Engineer: An arginine on a helix stands out at this site on the Halobacterial output domain-containing protein from Natronoarchaeum. The binder is a nanobody.

The target sequence: MSDGSDDRDTGRRFTFDPDEQPSTVVTEAVAEVRDLEQDELPPLYDAIDGDRLDDVVRSDDPLPAGEPVRVRFRYAGCEITVTSHGAITVSEVDSDDDR

The starting design: QVQLVESGGGLVQAGGSLRLSCAASGNSLSILLGGWYRQTPGSQRELVATIIFLGPNDAGNTNYVDSVKGRFTISGDNAKNTVYLQMSSLKPEDTAVYYCNLFLKNLPTGSPGHYWGQGTQVTVSS

Backbone model:
Amino acid sequence: MSDGSDDRDTGRRFTFDPDEQPSTVVTEAVAEVRDLEQDELPPLYDAIDGDRLDDVVRSDDPLPAGEPVRVRFRYAGCEITVTSHGAITVSEVDSDDDR
Amino acid sequence: QVQLVESGGGLVQAGGSLRLSCAASGNSLSILLGGWYRQTPGSQRELVATIIFLGPNDAGNTNYVDSVKGRFTISGDNAKNTVYLQMSSLKPEDTAVYYCNLFLKNLPTGSPGHYWGQGTQVTVSS
């Protein structure tokens, strides 16, 4: 049984309220996780369109069948998950994933 | 008016494959989110798979219900305003009417909205 590296979650959890834009909270969260100023981060647009993110997850309506909207993407050396329930998880990644 | 055209359903033997297509007709559209849903008589329509497009080189964020993971693949072709569902290793319990839903907007400034297809029957014989 190996497992020097296991299922330990190194990610940080953040939330956004219905009146907040997920794209804004993402950049703030990544800056905090990376211990950087926001102006030291690459533009969010290089990874995703923030307005599209805000349209898709900000809706108070779930998917038509009642499921939450869930989005995963990479930005600024982190893996980020955003849900329409107001949760954001940010985890630093060890290396580039070229797959 | 945006219209969705679904295709690719039909009758197939267990273990077989089908590819569903859902194309949005209309000028200057952008798909933000596509989804496939299915429904059997007497049940609520349930989610099968979603794909979300969030950026200039985005291949798509996909999510699947557990019962289809590894067997179904959702994909999209933004140039054709089309979303697909590749269904493989089909089982009799996959028999249902499949519905496409697209969350899309008219470029450059339209507000996004949800649109449904009319549904296509998939029947998997044992």
């Amino acid at each position: 049984m190996s497992d020097g590296s296991d299922d330990r979650d190194t990610g940080r959890r953040f939330t956004f309220d219905p009146d907040e834009q997920p794209s804004t909270v993402v950049t703030e969260a990544v800056a905090e996780v990376r211990d950087l100023e926001q102006d030291e981060l690459p533009p969010l647009y290089d990874a995703i369109d923030g307005d599209r993110l805000d349209d898709v997850v900000r809706s108070d309506d779930p998917l038509p069948a009642g499921e939450p909207v869930r989005v995963r993407f990479r930005y600024a050396g982190c893996e980020i998950t955003v849900t329409s329930h107001g949760a954001i998880t940010v985890s630093e990644v060890d290396s580039d994933d070229d797959r | 008016q945006v219209q969705l055209v679904e295709s690719g359903g039909g009758l197939v033997q267990a273990g077989g494959s089908l590819r569903l297509s859902c194309a949005a007709s209309g000028n200057s559209l952008s798909i933000l989110l596509g989804g496939w849903y299915r429904q059997t008589p007497g049940s609520q329509r349930e989610l099968v798979a979603t794909i979300i497009f969030l950026g200039p080189n985005d291949a798509g964020n996909t999510n699947y219900v557990d019962s289809v993971k590894g067997r179904f693949t959702i994909s999209g072709d933004n140039a054709k305003n089309t979303v697909y569902l590749q269904m493989s290793s089909l089982k009799p319990e996959d028999t249902a009417v499949y519905y496409c839903n697209l969350f899309l907007k008219n470029l450059p400034t339209g507000s996004p909205g949800h649109y449904w297809g009319q549904g296509t029957q998939v029947t998997v014989s044992s």

How do they meet?

Analyst: Every structure and outcome here is computed, and none is confirmed by experiment. Numbering runs sequentially along each chain, without an antibody scheme. That arginine, target Arg52, hydrogen bonds to binder Ser30 and the backbones of Ile31 and Phe53. In CDR2, Leu54 rests on target Ile48 and Val71, while the framework and CDR3 surround target Pro64.

Engineer: Is a binder variant with Leu32 to Trp and Pro56 to Ile likely to gain or lose affinity?

Analyst: Likely to lose it. Trp32 in CDR1 covers target Arg52, Asp55 and Val56 as leucine does, and Ile56 in CDR2 sits closer to target Tyr45. However, binder Ser30 and Ile31 lose their hydrogen bonds to the arginine, perhaps because the bulky ring displaces their loop.

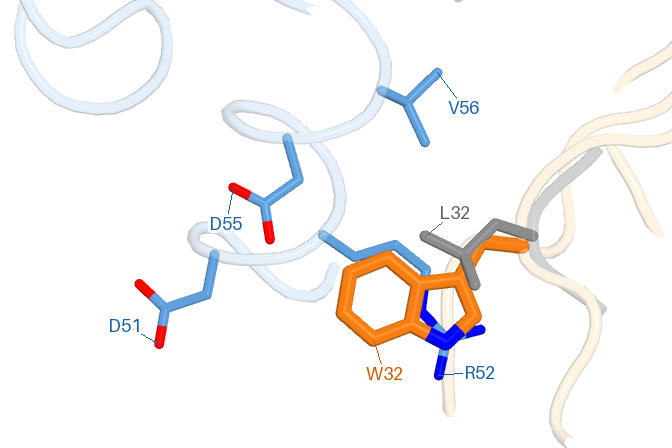
Leu32 to Trp, with the old side chain gray, the new one orange, and target residues including Arg52, Asp55 and Val56 blue. The close-ups each come from a single predicted structure, whose polar contacts are dashed; some don't hold up in repeat predictions, and the text doesn't count them.

Engineer: Describe what Ile52 to Leu with Leu54 to Val does to predicted affinity.

Analyst: It holds steady, so the starting design remains the running best. In CDR2, position 52 trades target Val56 for Val69. Val54 trades target Val71 for Arg52 and Val56, keeping Ile48 and the backbone hydrogen bond to Asp49. This greasy patch seems to tolerate some reshuffling of aliphatic side chains.

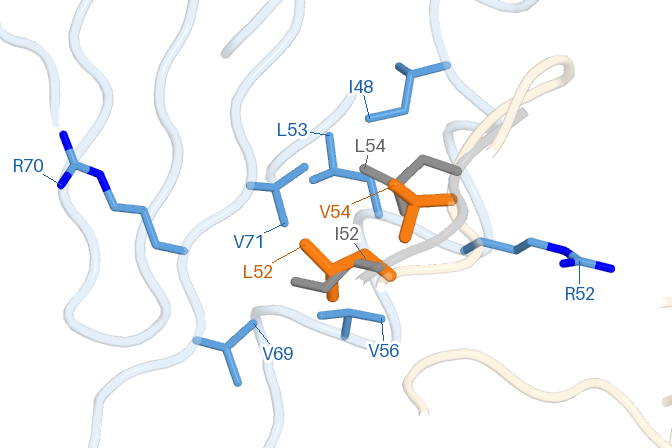
Leu54 to Val and Ile52 to Leu beside target Ile48, Arg52, Val56, Val69 and Val71.

Engineer: Is predicted binding gained or reduced with Ile31 to Glu and Phe103 to Ala?

Analyst: Reduced. Glu31 forms a salt bridge with target Arg52, but the pose shifts and the hydrogen bonds from binder positions 30 and 31 disappear. In CDR3, Ala103 gives up the ring's contacts with target Asp55 and Val56. The new charge pair apparently cannot repay those losses.

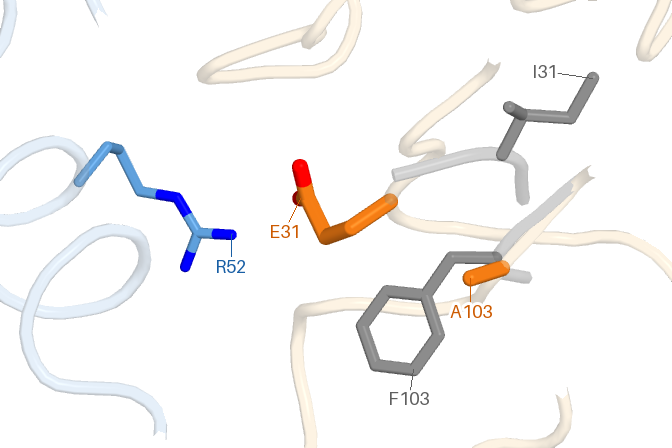
Phe103 to Ala and Ile31 to Glu with target Arg52, the old binder laid onto the new pose.

Engineer: Do Phe53 to Tyr, Leu54 to Trp and Phe103 to Met improve complementarity?

Analyst: No, predicted binding worsens greatly. Tyr53 keeps the backbone bond to target Arg52. Trp54 adds contact with target Arg52 and Leu53 but loses the backbone pairing with Asp49, and Met103 lets go of target Asp55. Tryptophan may be too large for CDR2 to seat, though its effect isn't isolated.

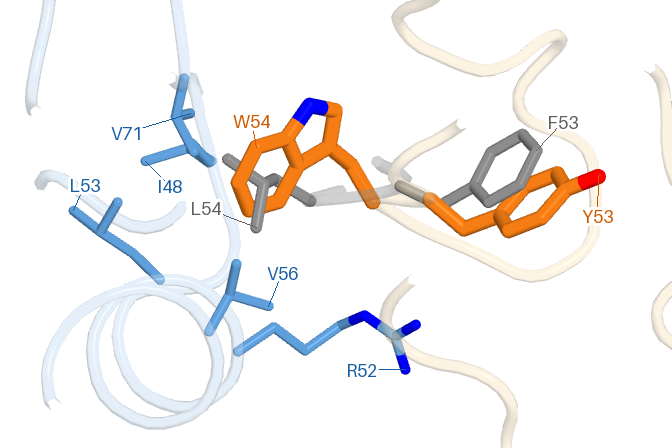
Leu54 to Trp and Phe53 to Tyr beside target Ile48, Arg52, Leu53 and Val71.

Engineer: A variant with Ile52 to Thr and Leu54 to Arg binds about as well as the running best. True or false?

Analyst: False; it is predicted to bind far worse. The original pair covers target Ile48, Val56 and Val71, whereas the variant has no reliable placement from which to read contacts. Burying a hydroxyl and a charge on that hydrophobic surface is probably costly.

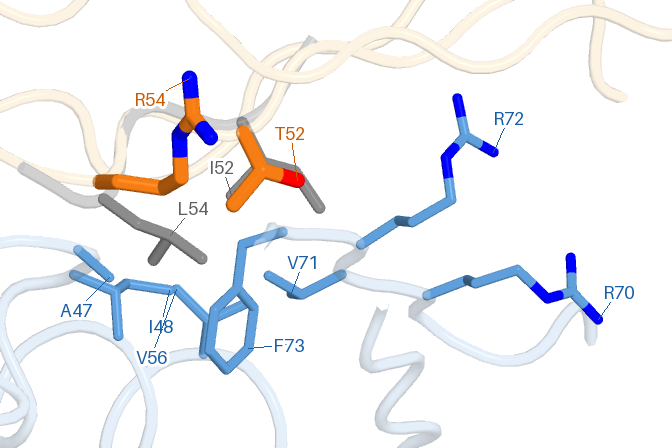
Leu54 to Arg and Ile52 to Thr with target Ile48, Val56, Val71 and Phe73.

Engineer: So if I introduce Ile31 to Leu, Asp58 to Tyr and Pro112 to Lys, does binding go down?

Analyst: No, predicted binding goes up, and this becomes the running best. Where proline only leans on target Asp55, Lys112 in CDR3 adds a salt bridge. Leu31 keeps the backbone bond to target Arg52, which framework Asn78 now also engages. In CDR2, Tyr58 grazes target Ala47 and Ile48, where aspartate has no stable contact. The salt bridge plausibly helps, but the three changes share the credit.

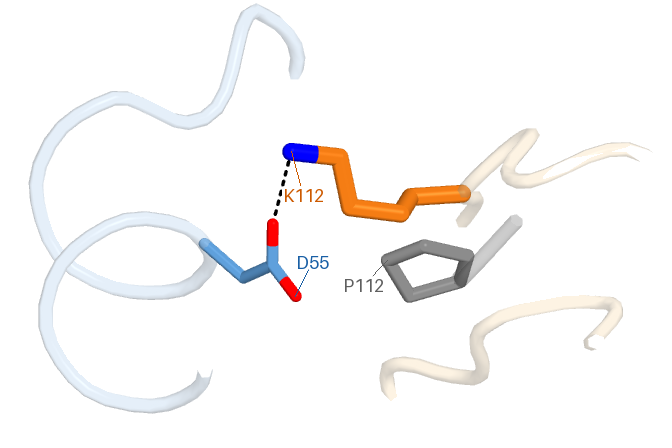
Pro112 to Lys beside target Asp55.

Engineer: Are Leu32 to Gln, Phe103 to Val and Gly113 to Ser likely to gain or lose affinity?

Analyst: Likely to lose a great deal. Gln32 only brushes target Arg52 and Asp55, which leucine covers. In CDR3, Val103 loses target Ser59, and Ser113 loses a faint touch on Asp61. Binder Leu31, Leu54 and Asn78 all lose hydrogen bonds, suggesting that hydrophobic packing helps hold the loops in place.

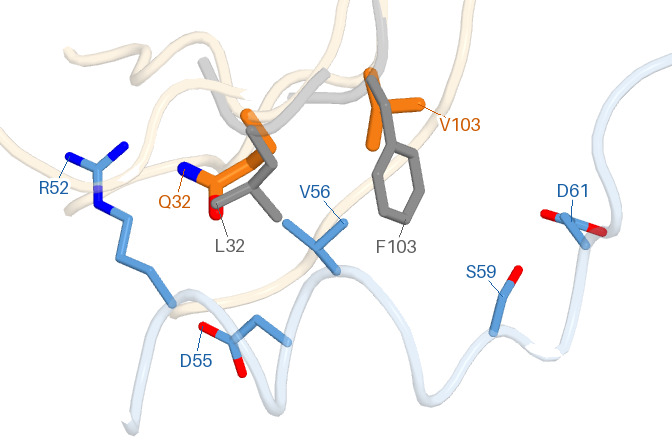
Leu32 to Gln and Phe103 to Val near target Arg52, Asp55, Val56 and Ser59.

Engineer: What happens to predicted affinity with Leu33 to Phe and Leu54 to Thr?

Analyst: It falls. Both keep their target partners: Leu63 and Val69 for Phe33 in CDR1, and Ile48, Val71 and the Asp49 backbone for Thr54. Elsewhere, binder Leu32 and Asn78 lose the arginine. Added bulk or a hydroxyl on the greasy patch could be responsible; the contacts don't say which.

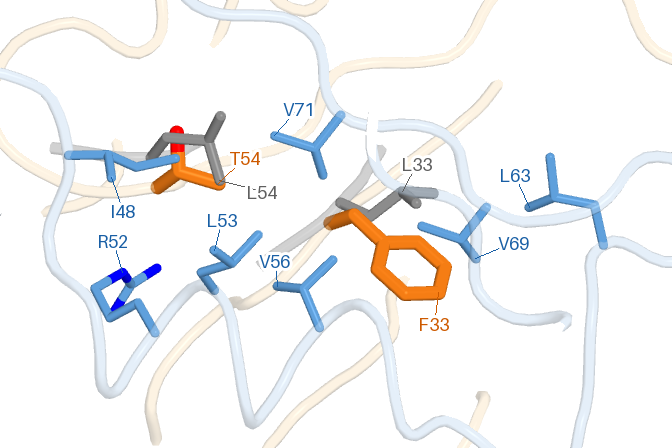
Leu54 to Thr and Leu33 to Phe beside target Ile48, Leu63, Val69 and Val71.

Engineer: Is binding gained or reduced with Leu31 to Tyr, Leu32 to Lys and Phe103 to Asn?

Analyst: Sharply reduced, in the prediction. Lys32 makes a salt bridge with target Asp55 but puts positive charge beside Arg52, where neutral leucine can lie against both. Binder positions 30, 31 and 78 lose their bonds to that arginine, possibly through repulsion. Asn103 leaves target Ser59 and only skims Asp61.

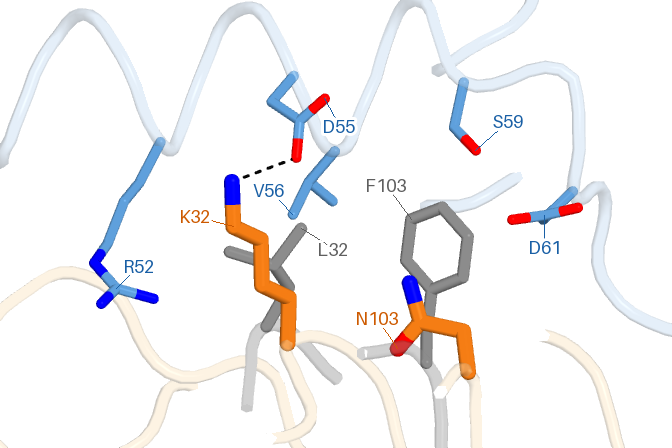
Leu32 to Lys and Phe103 to Asn near target Arg52, Asp55, Ser59 and Asp61.

Engineer: Do Leu33 to Met and Asn101 to Ala improve the fit?

Analyst: Yes, modelled binding improves, and both are carried forward. Met33 keeps target Leu63 and exchanges Val69 for Val56 and Pro62. Ala101 in CDR3 gives up target Pro64, whose backbone now bonds to framework Tyr37, while binder Phe103 settles on target Pro62 and Leu63. A flexible chain and a smaller neighbor may let this target loop nestle closer.

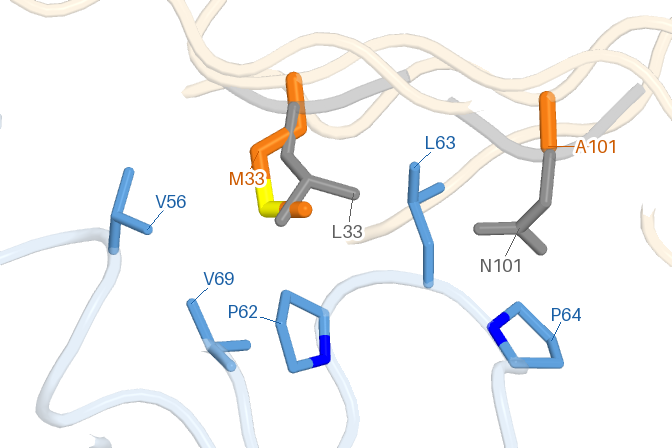
Leu33 to Met and Asn101 to Ala beside target Val56, Pro62, Leu63 and Pro64.

Engineer: Phe53 to Gly with Leu102 to Phe leaves binding about equal. True or false?

Analyst: False; predicted binding is worse. Gly53 loses the backbone bond to target Arg52, and binder Asn78 loses its bond too. In CDR3, position 102 hardly reaches target Leu63 with either side chain. Glycine may leave CDR2 too flexible to present its backbone.

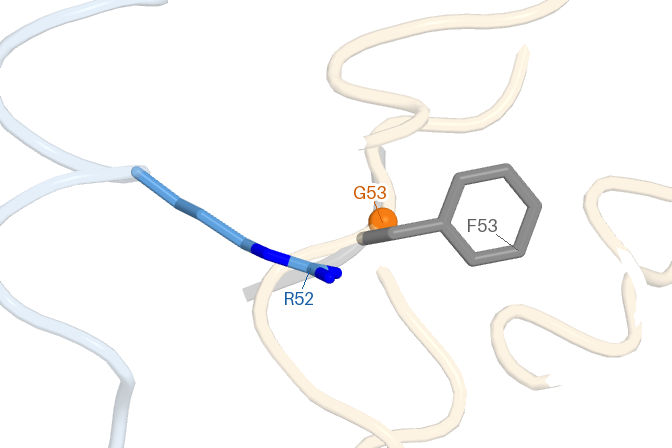
Phe53 to Gly beside target Arg52.

Engineer: If I introduce Ala101 to Gly and Lys105 to His, does binding go down?

Analyst: Yes, it is predicted to drop steeply. Lys105 in CDR3 has a salt bridge with target Asp55, while the shorter, mostly neutral histidine makes no lasting contact. Gly101 grazes target Leu63 as alanine does but may loosen the loop, since binder Phe103 and His114 also lose packing.

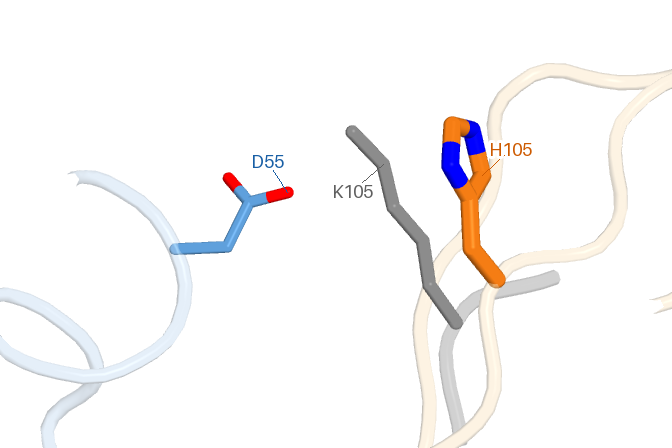
Lys105 to His beside target Asp55.

Engineer: Assess Tyr58 to Pro with Ser111 to Pro: likely to gain or lose affinity?

Analyst: Likely to lose it. In the running best, Tyr58 lies against target Ile48 and Phe73 and bonds to the Arg72 backbone. Proline does none of this. Position 111 in CDR3 has no stable contact either way, so the missing ring is the likelier cause.

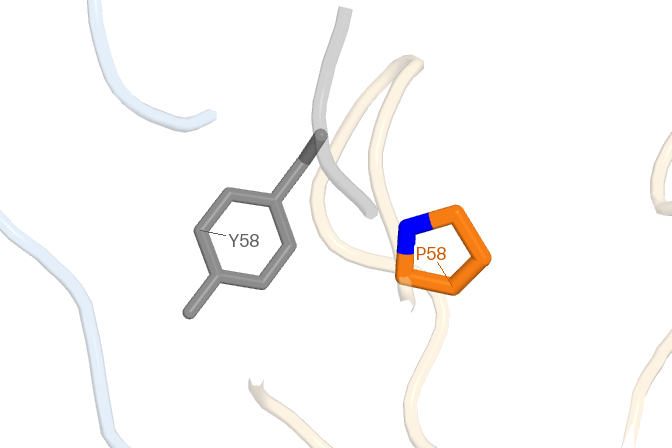
Tyr58 to Pro, the old binder laid onto the new pose, with no target residue close enough to draw.

Engineer: Describe predicted affinity after Leu32 to Ile and Phe103 to Tyr.

Analyst: It falls. Tyr103 keeps the ring's packing and adds a hydrogen bond to target Ser59. But position 32 moves from target Arg52 to Asp55 and Val56, and binder Asn78 releases the arginine, which may outweigh the new bond.

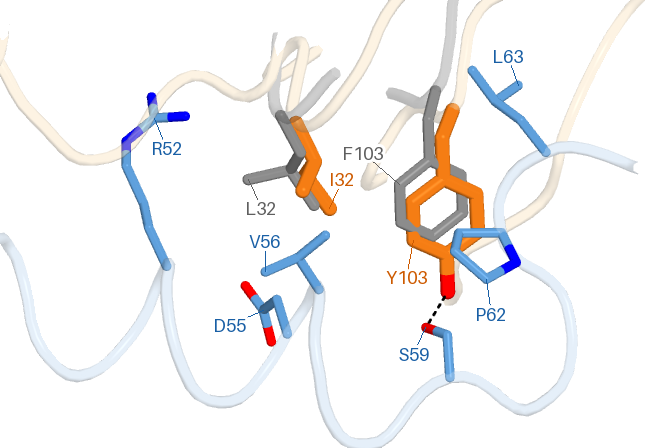
Phe103 to Tyr and Leu32 to Ile near target Arg52, Asp55, Ser59 and Leu63.

Engineer: Is predicted binding gained or reduced with Leu31 to Phe, Tyr58 to Phe and His114 to Gln?

Analyst: Neither, so the running best stands. Phe31 retains the backbone bond to target Arg52. Phe58 keeps target Phe73 but loses Ile48 and Arg72, while Gln114 in CDR3 trades target Pro64 for Leu63 and a bond to the Pro62 backbone. Gains and losses may cancel.

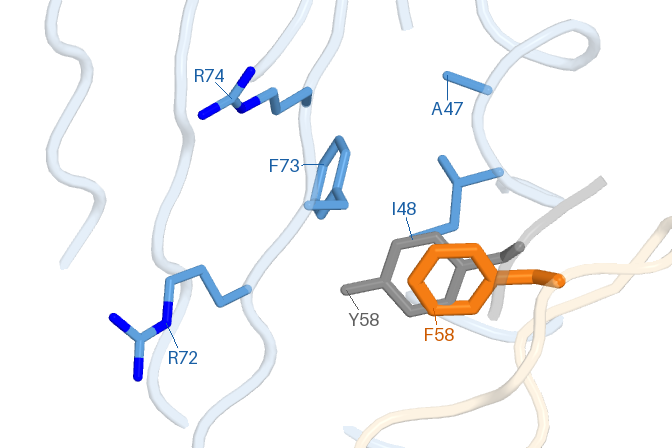
Tyr58 to Phe beside target Ile48, Arg72 and Phe73.

Engineer: Do Leu31 to Ala and Gly35 to Leu improve complementarity?

Analyst: No, computed binding worsens. Ala31 preserves the backbone bond to target Arg52. Leu35 in CDR1 presses on target Leu63, which glycine scarcely reaches, but binder Met33 loses target Val56 and Pro62. The added bulk may prop the surfaces apart.

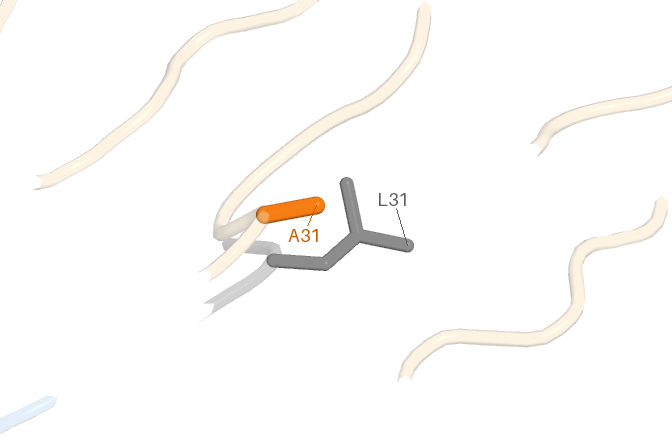
Leu31 to Ala, with no target residue close enough to draw.

Engineer: A variant with Phe53 to Glu, Leu54 to Asp and Lys105 to Arg matches the running best. True or false?

Analyst: False; it is expected to bind far worse. Arg105 keeps the salt bridge with target Asp55, but Glu53 loses the backbone bond to target Arg52, and Asp54 loses all of leucine's contacts. A carboxylate probably suits neither the hydrophobic patch nor nearby target Asp49.

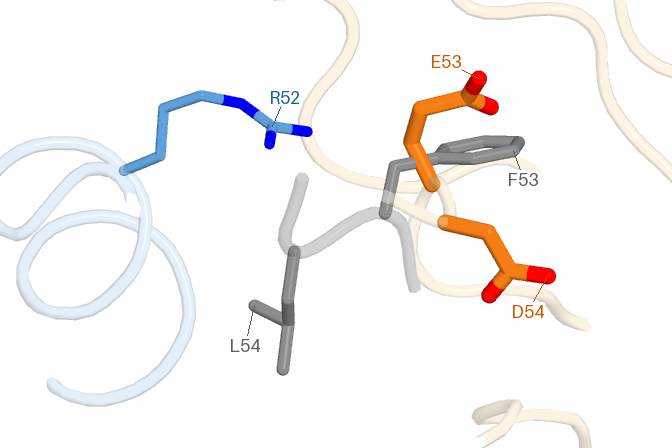
Leu54 to Asp and Phe53 to Glu with target Arg52, the old binder laid onto the new pose.

Engineer: So with Gly35 to Ala and Gly55 to Ile, does binding go down?

Analyst: Yes, predicted binding drops. Ala35 still only grazes target Leu63, and Ile55 in CDR2 exchanges faint contact with target Asp49 for Ala47 and Ile48. Binder Tyr58 loses target Ile48 and Arg72, and Met33 trades target Pro62 for Val69. The glycines may allow room or backbone shapes that their neighbors need.

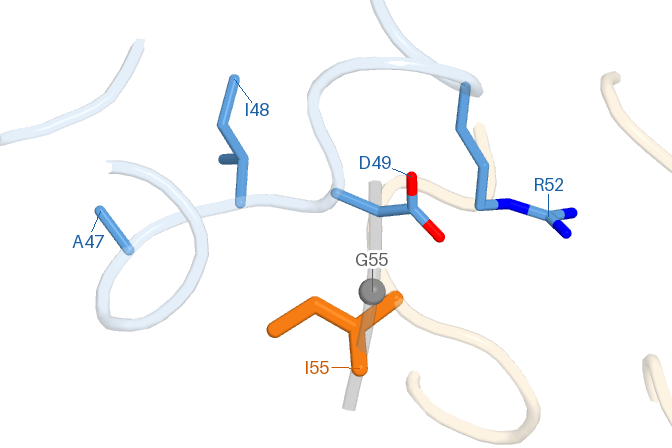
Gly55 to Ile near target Ala47, Ile48, Asp49 and Arg52.

Engineer: Is Leu102 to Phe with His114 to Arg likely to gain or lose affinity?

Analyst: Likely to gain, and both are kept. Arg114 retains histidine's contact with target Pro64, adds Leu63 and bonds to the Asp61 backbone. Phe102 still only brushes target Leu63, so arginine's reach and hydrogen bond donors seem the likelier explanation, though neither change is isolated.

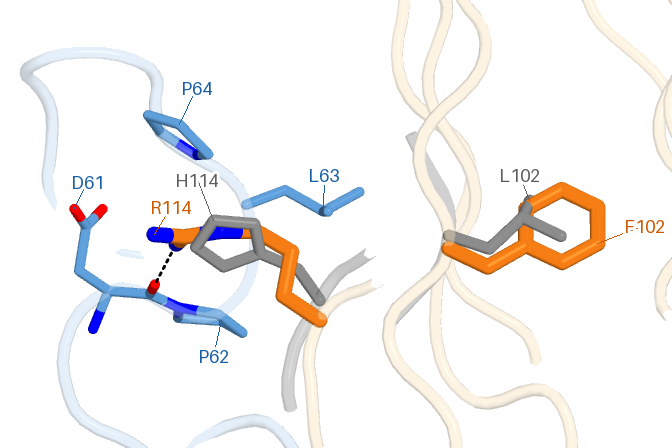
His114 to Arg and Leu102 to Phe beside target Asp61, Pro62, Leu63 and Pro64.

Engineer: Which design is best overall?

Analyst: That one, predicted to bind far better than the start, with a confidently modelled interface. It carries Ile31 to Leu, Leu33 to Met, Asp58 to Tyr, Asn101 to Ala, Leu102 to Phe, Pro112 to Lys and His114 to Arg.

Its sequence: QVQLVESGGGLVQAGGSLRLSCAASGNSLSLLMGGWYRQTPGSQRELVATIIFLGPNYAGNTNYVDSVKGRFTISGDNAKNTVYLQMSSLKPEDTAVYYCAFFLKNLPTGSKGRYWGQGTQVTVSS

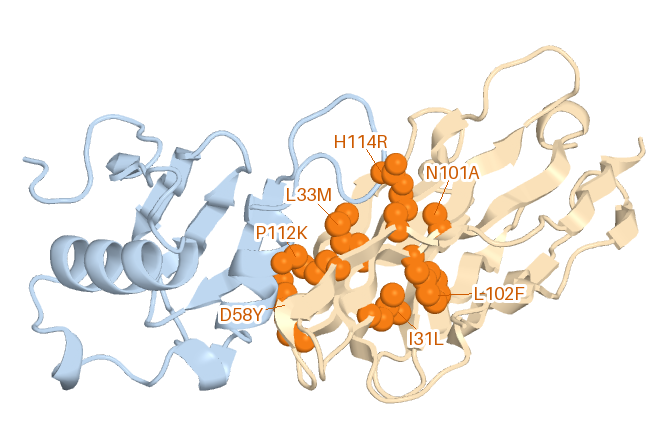
The whole final complex, target pale blue and binder pale orange, with side chains that differ from the start as orange spheres.

Engineer: What does this target want from a binder?

Analyst: The predictions favor surrounding target Arg52 with neutral hydrogen bond partners: binder Ser30, Asn78 and the backbones of positions 31 and 53, with Leu32 alongside. The patch around target Ile48, Val71 and Phe73 suits a medium aliphatic residue at binder position 54, backbone paired with target Asp49, and an aromatic ring at binder position 58. Target Asp55 suits binder Lys105 and Lys112. Along the target loop from Asp61 to Pro64, the favored binder set is Met33, Ala101, Phe103 and Arg114, supported by framework Tyr37 and Trp116.

The changes come in groups, so individual preferences are inferences. Still, the predictions disfavor polar, charged or very bulky residues at binder position 54, replacing Leu32, filling in Gly35 or Gly55, and gaining a contact at the expense of the hydrogen bonds to target Arg52.